# Mutational analysis of a nanobody designed against cytidine deaminase

The target is cytidine deaminase from Alphaproteobacteria.

Target sequence: MNTPPKSPEEMLITAAQAAKEHSYSPYSNFPVGAAVLLEDGQVFTGTNIENASYGLTCCAERVALFSARTASAAKVAGLAISIGRAGVDLPKESLVPCGACRQVMSEFLAPETPVYVEGNRTFTMGELLPHSFKLTR

Starting nanobody, numbered sequentially along the chain: EVQLLESGGGLVQPGGSLRLSCAASGRTSSFLSMAWFRQAPGKERELVSEIKRNGSIKYADSVKGRFTISRDNSKNTLYLQMNSLKPEDTAVYYCNAYSLVNNRLEFYWGQGTLVTVSS

In silico complex, binder last:
């Protein structure tokens, strides 16, 4: 039975931590992992994939969301992020998605969708980007 | 390929003890977590206890101080020692694990073992 747990935060953070081990971050040495839970119970992960041209770098959240969307049209139930090396404490203002990634997240996450960041509180998508840029379909 | 097989359930009087076992086979070294869940009749399945790969352990409030989770990596076996059992502990107990495989979580469940606590 592939039913997600009632409170998926710890499971998703654990998946994000595991994915982070595969980060490609040779330029910053700043690994990030992400895990996306879909309403159909599937969980996809991603890591930051850096490029020498930094504008081409993909954040972990983007990689996870694109993998999930390629596999399924189900809505996103939650997203978790694990930022930085194991054993290194970061200030809470560093434990949030960057602005570009918040826009990517807002394309797929409803405003009420929880975003769990390891070492920080749970955010909603709407808290992270209250007035996301949108186009009429 | 991964299989989880629970054992150790049965009928026990209130205040008694049972020890559940979950034998794991297949690719078990990739487990990020192993856990016990339970489901009482008419209720949702709930987490009882979880042990993560890094060794951290969580218990449901209703079982803290009475239940102890442990894992024997040499035998690939997860245990749940249940002491001071109460009628409200009556449920089917399920072994659970999950792994990260090809950037996706795979969830594994056993078929469950029945624990009945009654006088």
């Amino acid at each position: 039975m592939n039913t997600p747990p009632k409170s998926p935060e710890e499971m998703l953070i654990t998946a994000a931590q595991a994915a982070k081990e595969h980060s490609y971050s040779p330029y910053s040495n700043f690994p990030v992992g992400a895990a996306v839970l879909l309403e159909d119970g599937q969980v996809f992960t991603g890591t930051n994939i850096e490029n020498a041209s930094y504008g081409l770098t993909c954040c972990a959240e983007r990689v996870a969301l694109f993998s999930a969307r390629t596999a399924s049209a189900a809505k996103v139930a939650g997203l978790a992020i694990s930022i930085g090396r194991a054993g290194v404490d970061l200030p809470k203002e560093s434990l949030v998605p960057c602005g570009a990634c918040r826009q990517v997240m807002s394309e797929f996450l409803a405003p009420e969708t929880p975003v769990y960041v390891e070492g920080n509180r749970t955010f909603t998508m709407g808290e992270l980007l209250p007035h996301s840029f949108k186009l009429t379909r | 390929e991964v299989q989880l097989l629970e054992s150790g359930g049965g009928l026990v009087q209130p205040g008694g003890s049972l020890r559940l076992s979950c034998a794991a086979s297949g690719r078990t070294s990739s487990f990020l977590s192993m856990a016990w869940f339970r489901q009482a009749p008419g209720k949702e399945r709930e987490l009882v206890s979880e042990i993560k790969r890094n060794g951290s352990i969580k218990y449901a409030d209703s079982v803290k101080g009475r239940f102890t989770i442990s894992r024997d990596n040499s035998k690939n076996t997860l245990y749940l020692q249940m002491n001071s059992l109460k009628p409200e502990d009556t449920a089917v107990y399920y072994c659970n694990a999950y792994s990260l495989v090809n950037n996706r979580l795979e969830f594994y469940w056993g078929q469950g073992t029945l624990v009945t606590v009654s006088s």

All structures and changes in binding described here are computational predictions, and none has been confirmed by measurement.

## 1. Mutant N103Y/R104A

In the nanobody's CDR3, Asn103 grazes target Val43 and Phe44, and Arg104 grazes Gln42, all on one strand. Predicted affinity after N103Y/R104A stands far below that of the current lead, the starting design. No reliable pose emerges. Added bulk or lost charge could be responsible, but the two mutations cannot be separated.

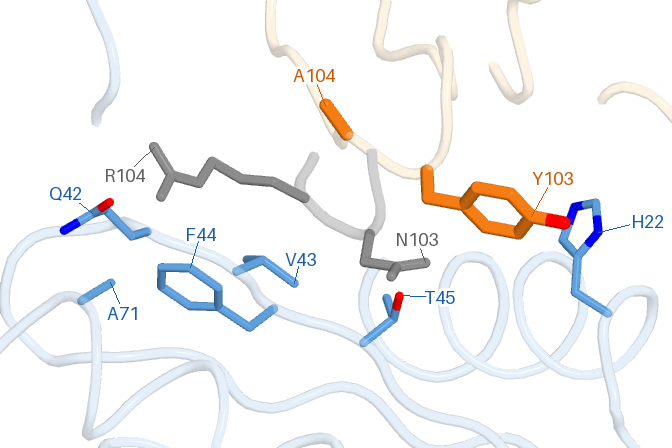
N103Y/R104A overlaid on the earlier pose near target Gln42, Val43 and Phe44, with old side chains gray, new ones orange and target residues blue. Only one of the repeated predictions is pictured each time, with dashes for its possible hydrogen bonds; only those that persist from model to model count as bonds in the text.

## 2. Mutant Y98N/R104K

Binder Tyr98, in CDR3, rests against Met11 and Thr14 of a target helix, while Arg104 skims Gln42. The modelled interaction with the Y98N/R104K mutant suffers greatly, and its placement is uncertain. Lysine preserves the charge, whereas asparagine gives up the ring covering Met11, although either mutation may contribute.

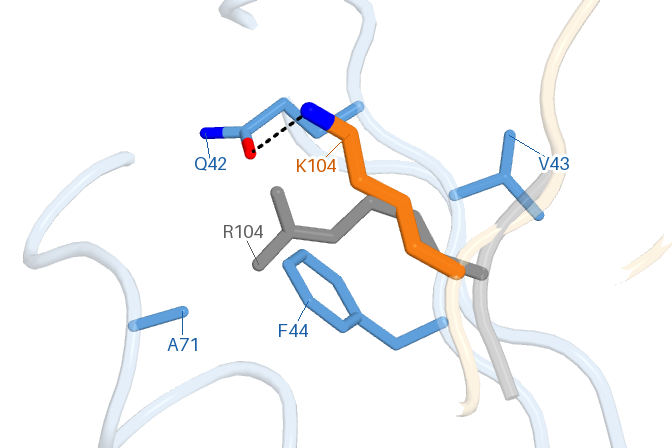
R104K beside target Gln42, Val43 and Phe44.

## 3. Mutant L100Y

Leu100 in CDR3 makes only marginal contact with target Thr45. The L100Y mutant is predicted to bind far more weakly than the current lead. It has no dependable pose, perhaps because a long, rigid ring fits poorly where leucine sat.

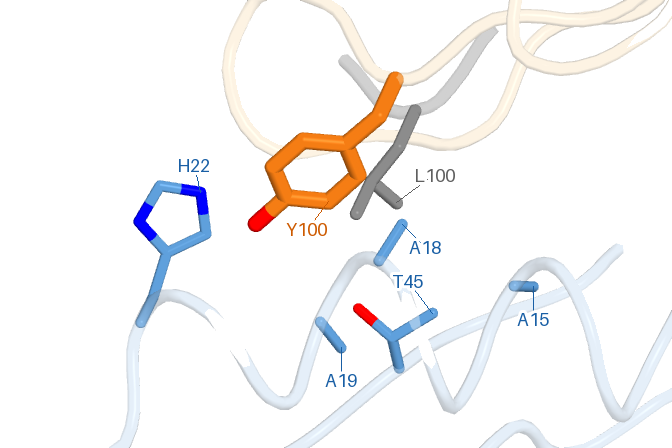
L100Y overlaid on the earlier pose near target Ala18, His22 and Thr45.

## 4. Mutant Y98S/N103L

Binder Tyr98 lies on target Met11 and Thr14, and Asn103 brushes Val43 and Phe44. Incorporating Y98S/N103L is expected to reduce affinity sharply. The complex cannot be modelled with confidence. Losing the ring at 98 or the amide at 103 could each account for this.

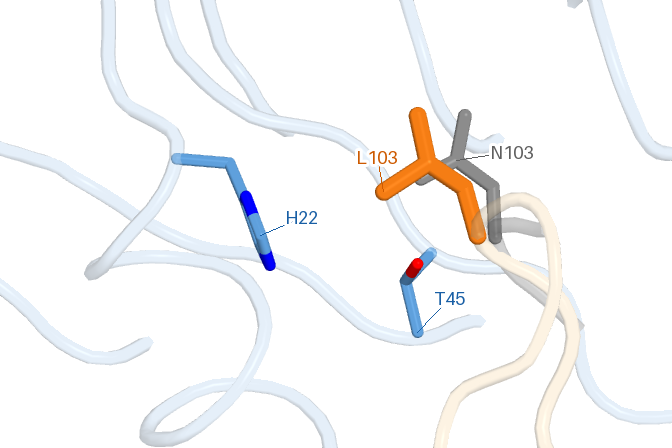
N103L with target His22 and Thr45.

## 5. Mutant L100T/L105F

Within CDR3, Leu100 lightly touches target Thr45, while Leu105 bridges helical Met11 and strand residue Val43. With L100T/L105F, computed binding weakens greatly. No clear pose remains. Threonine may offer too little nonpolar surface, or phenylalanine may crowd the space between helix and strand.

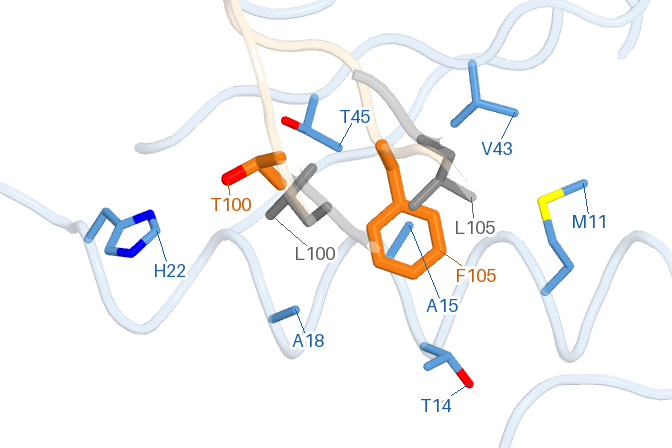
L100T and L105F among target Met11, Val43 and Thr45.

## 6. Mutant R104N

Binder Arg104 has only a glancing contact with target Gln42. R104N is predicted to be strongly unfavorable, leaving no trustworthy pose. So light a contact does not explain the loss, though all three mutants replacing this arginine fare badly.

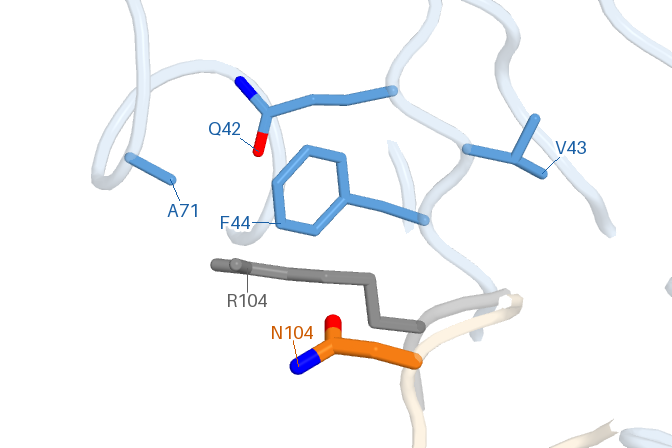
R104N overlaid on the earlier pose near target Gln42, Val43 and Phe44.

## 7. Mutant L32I

Leu32 in CDR1 sits against Ala15 of the target helix. Predicted affinity after L32I stands far below that of the current lead, which is still the starting design. The pose becomes uncertain. Since the two residues are isomers, shape is the likely cause: isoleucine branches nearer the backbone and may fit the helix less well.

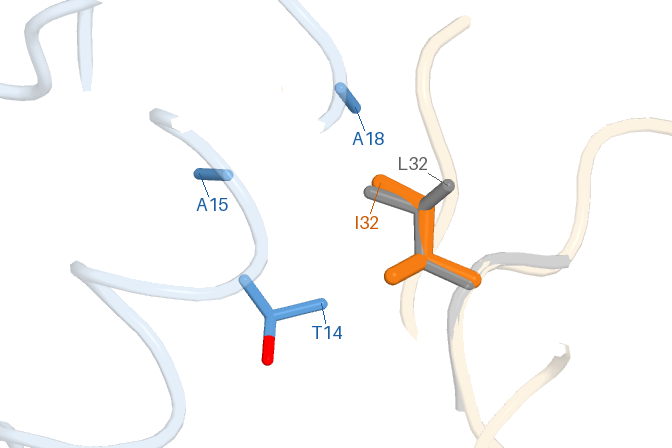
L32I overlaid on the earlier pose near target Thr14, Ala15 and Ala18.

## 8. Mutant Y98F

Y98F removes the hydroxyl from the binder ring that covers target Met11 and Thr14. The modelled interaction benefits, and this mutant becomes the current lead. Phe98 keeps both contacts and adds packing on target Lys6, although binder Lys58 loses its salt bridge to Glu10. A wholly nonpolar ring probably suits the methionine and the hydrocarbon stem of the lysine, with no hydroxyl to strip of water.

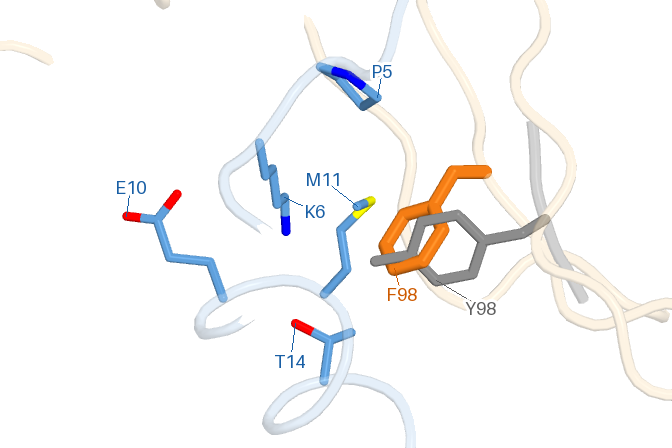
Y98F among target Lys6, Met11 and Thr14.

## 9. Mutant N103I

In the current lead, binder Asn103 packs against target Phe44 and hydrogen-bonds to the Val43 backbone through both its main chain and its side chain. The N103I mutant is predicted to bind far more weakly than the lead. No credible pose is found. Isoleucine, like the tyrosine and leucine tried earlier, lacks the small amide that appears to suit this exposed strand edge.

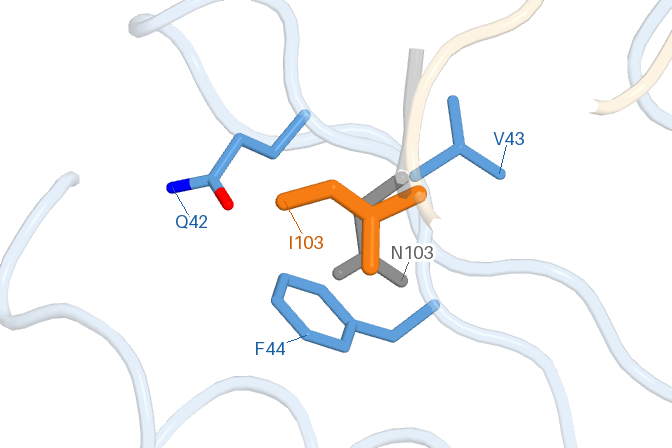
N103I overlaid on the earlier pose near target Gln42, Val43 and Phe44.

## 10. Mutant R53S/S99A

Arg53 in CDR2 forms a salt bridge with target Glu21, whereas Ser99 in CDR3 has no persistent target contact. Incorporating R53S/S99A is expected to boost affinity greatly, and both mutations join Y98F in the current lead.

Ser53 hydrogen-bonds to Glu21, and binder Asn54 now packs against that glutamate and adds a backbone hydrogen bond. Binder Phe107 gains contact with target Lys6, while Lys52 stops packing on Thr14. The shorter serine may let CDR2 approach the helix more closely. Ala99 remains out of contact but could influence the shape of CDR3, so neither mutation can take sole credit.

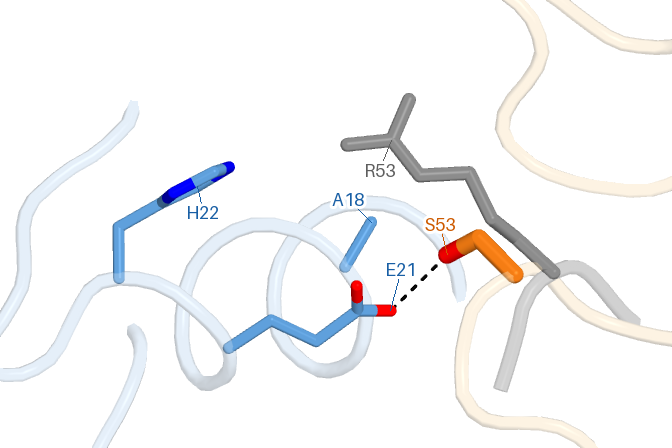
R53S beside target Ala18, Glu21 and His22.

## 11. Mutant S33E/F107D

Ser33 in CDR1 just reaches target Lys6, and Phe107 in CDR3 covers Pro5, Lys6 and Met11. With S33E/F107D, computed binding weakens, and the lead is retained.

Glu33 forms a salt bridge with Lys6, but binder Glu50 loses its own, and Asp107 makes no lasting contact. Framework residues Phe37 and Trp109 leave target Pro5, with Trp109 moving to Thr3. Exchanging one salt bridge for another probably cannot repay the lost aromatic packing.

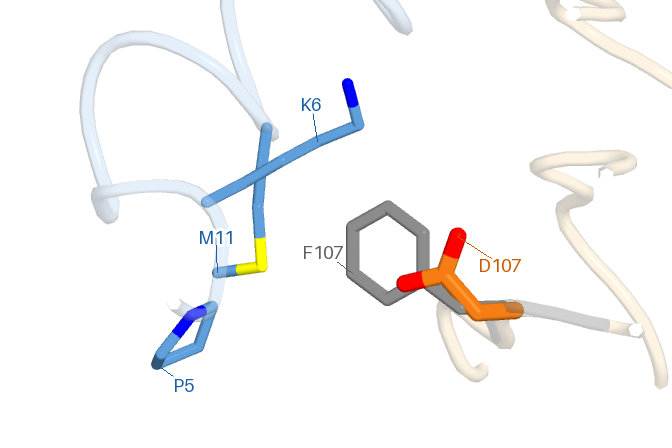
F107D near target Pro5, Lys6 and Met11.

## 12. Mutant L105Q

Binder Leu105 lies against target Met11 and Val43. L105Q is predicted to be strongly unfavorable, and no stable placement emerges. Glutamine is similar in size, but its amide would probably be poorly accommodated between two nonpolar side chains.

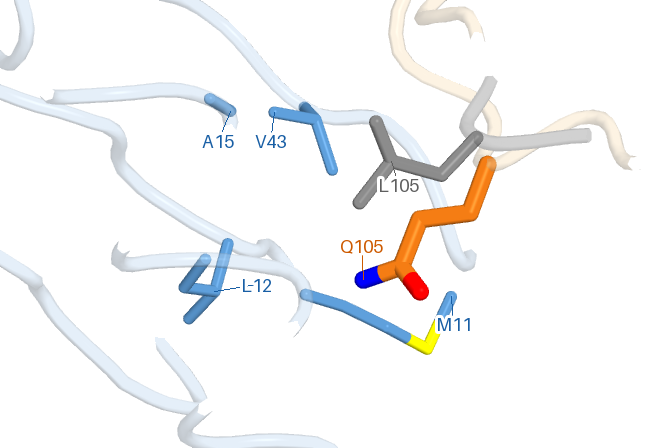
L105Q overlaid on the earlier pose near target Met11, Leu12, Ala15 and Val43.

## 13. Mutant L100V

In the current lead, binder Leu100 rests on target Val43. Predicted affinity after L100V stands below that of the lead. Val100 preserves this contact and binder Lys52 regains packing on Thr14, but Ser53 and Asn54 lose their hydrogen bonds to Glu21. The shorter side chain may shift the nanobody slightly. Together with the tyrosine and threonine mutants, this suggests that leucine's size and shape matter here.

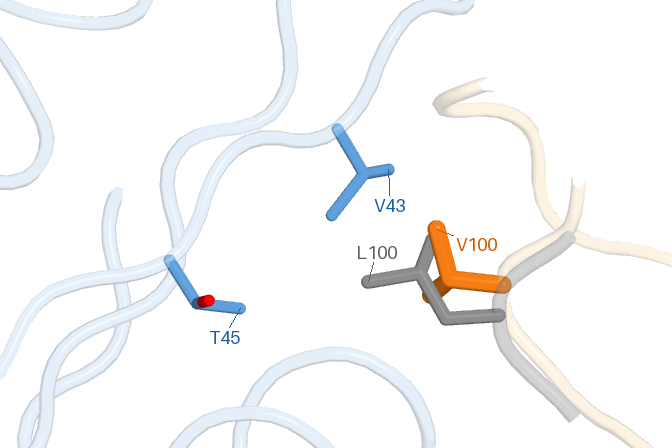
L100V beside target Val43 and Thr45.

## 14. Mutant S33D/N96L

Binder Ser33 grazes target Lys6, and Asn96, at the base of CDR3, grazes Pro5. The modelled interaction with the S33D/N96L mutant suffers, so neither mutation is kept.

Asp33 forms a salt bridge with Lys6 and packs on Thr14. Leu96 and Phe98 meet Pro5, and Ser53 meets Ala18. However, binder Leu32 slides from Ala15 to Thr14, Phe37 leaves Pro5, and Lys52 loses its hydrogen bond to Gln17. The new contacts seem to displace more useful ones, though the responsible mutation is unknown.

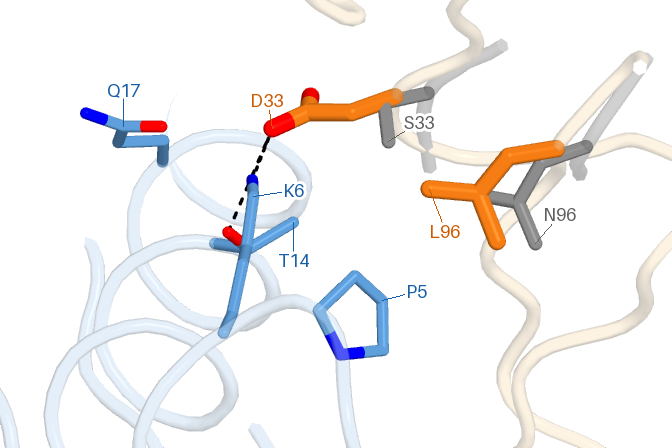
S33D and N96L among target Pro5, Lys6, Thr14 and Gln17.

## 15. Mutant K58G

Lys58 in CDR2 now only brushes target Glu10. The K58G mutant is predicted to bind about as strongly as the current lead and is not adopted. Gly58 makes no sustained contact, suggesting that the lysine contributes little. The hydrogen bonds from binder Ser53 and Asn54 to Glu21 also disappear, and the contacts do not explain why this carries no evident cost.

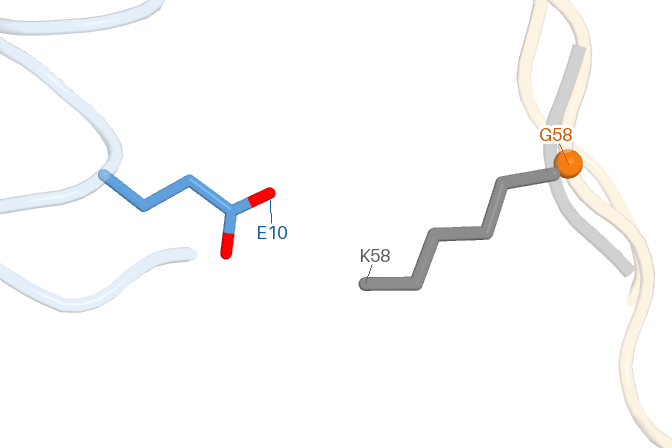
K58G near target Glu10.

## The final design and what the target favors

The best design carries R53S, Y98F and S99A. Its interface is modelled with confidence, and it is predicted to bind far more strongly than the starting nanobody.

Final sequence: EVQLLESGGGLVQPGGSLRLSCAASGRTSSFLSMAWFRQAPGKERELVSEIKSNGSIKYADSVKGRFTISRDNSKNTLYLQMNSLKPEDTAVYYCNAFALVNNRLEFYWGQGTLVTVSS

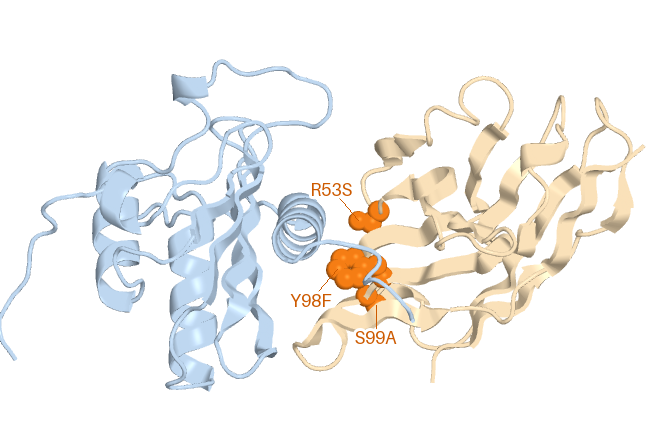
The final complex, with the target pale blue, the nanobody pale orange and the mutated side chains as orange spheres.

The predictions favor nonpolar cover around target Met11, provided by phenylalanines at binder positions 98 and 107, with Phe37 and Trp109 on nearby Pro5. They favor leucine at 32 against Ala15 and Ala18, at 100 against Val43, and at 105 between Met11 and Val43.

Polar contacts border this core. Binder Asn103 pairs with the Val43 backbone, Arg104 hydrogen-bonds to the Asp40 backbone, Glu50 meets Lys6, and Lys52 meets Gln17. At target Glu21, hydrogen bonds from Ser53 and Asn54 are preferred to an arginine salt bridge, at least alongside Ala99. Binder position 58 appears tolerant.

The predictions discourage reshaping the three leucines, placing polar residues against Met11, and replacing Asn103 or Arg104. Acids at position 33 do pair with target Lys6, but both occur in double mutants that disturb existing packing and are expected to bind more weakly.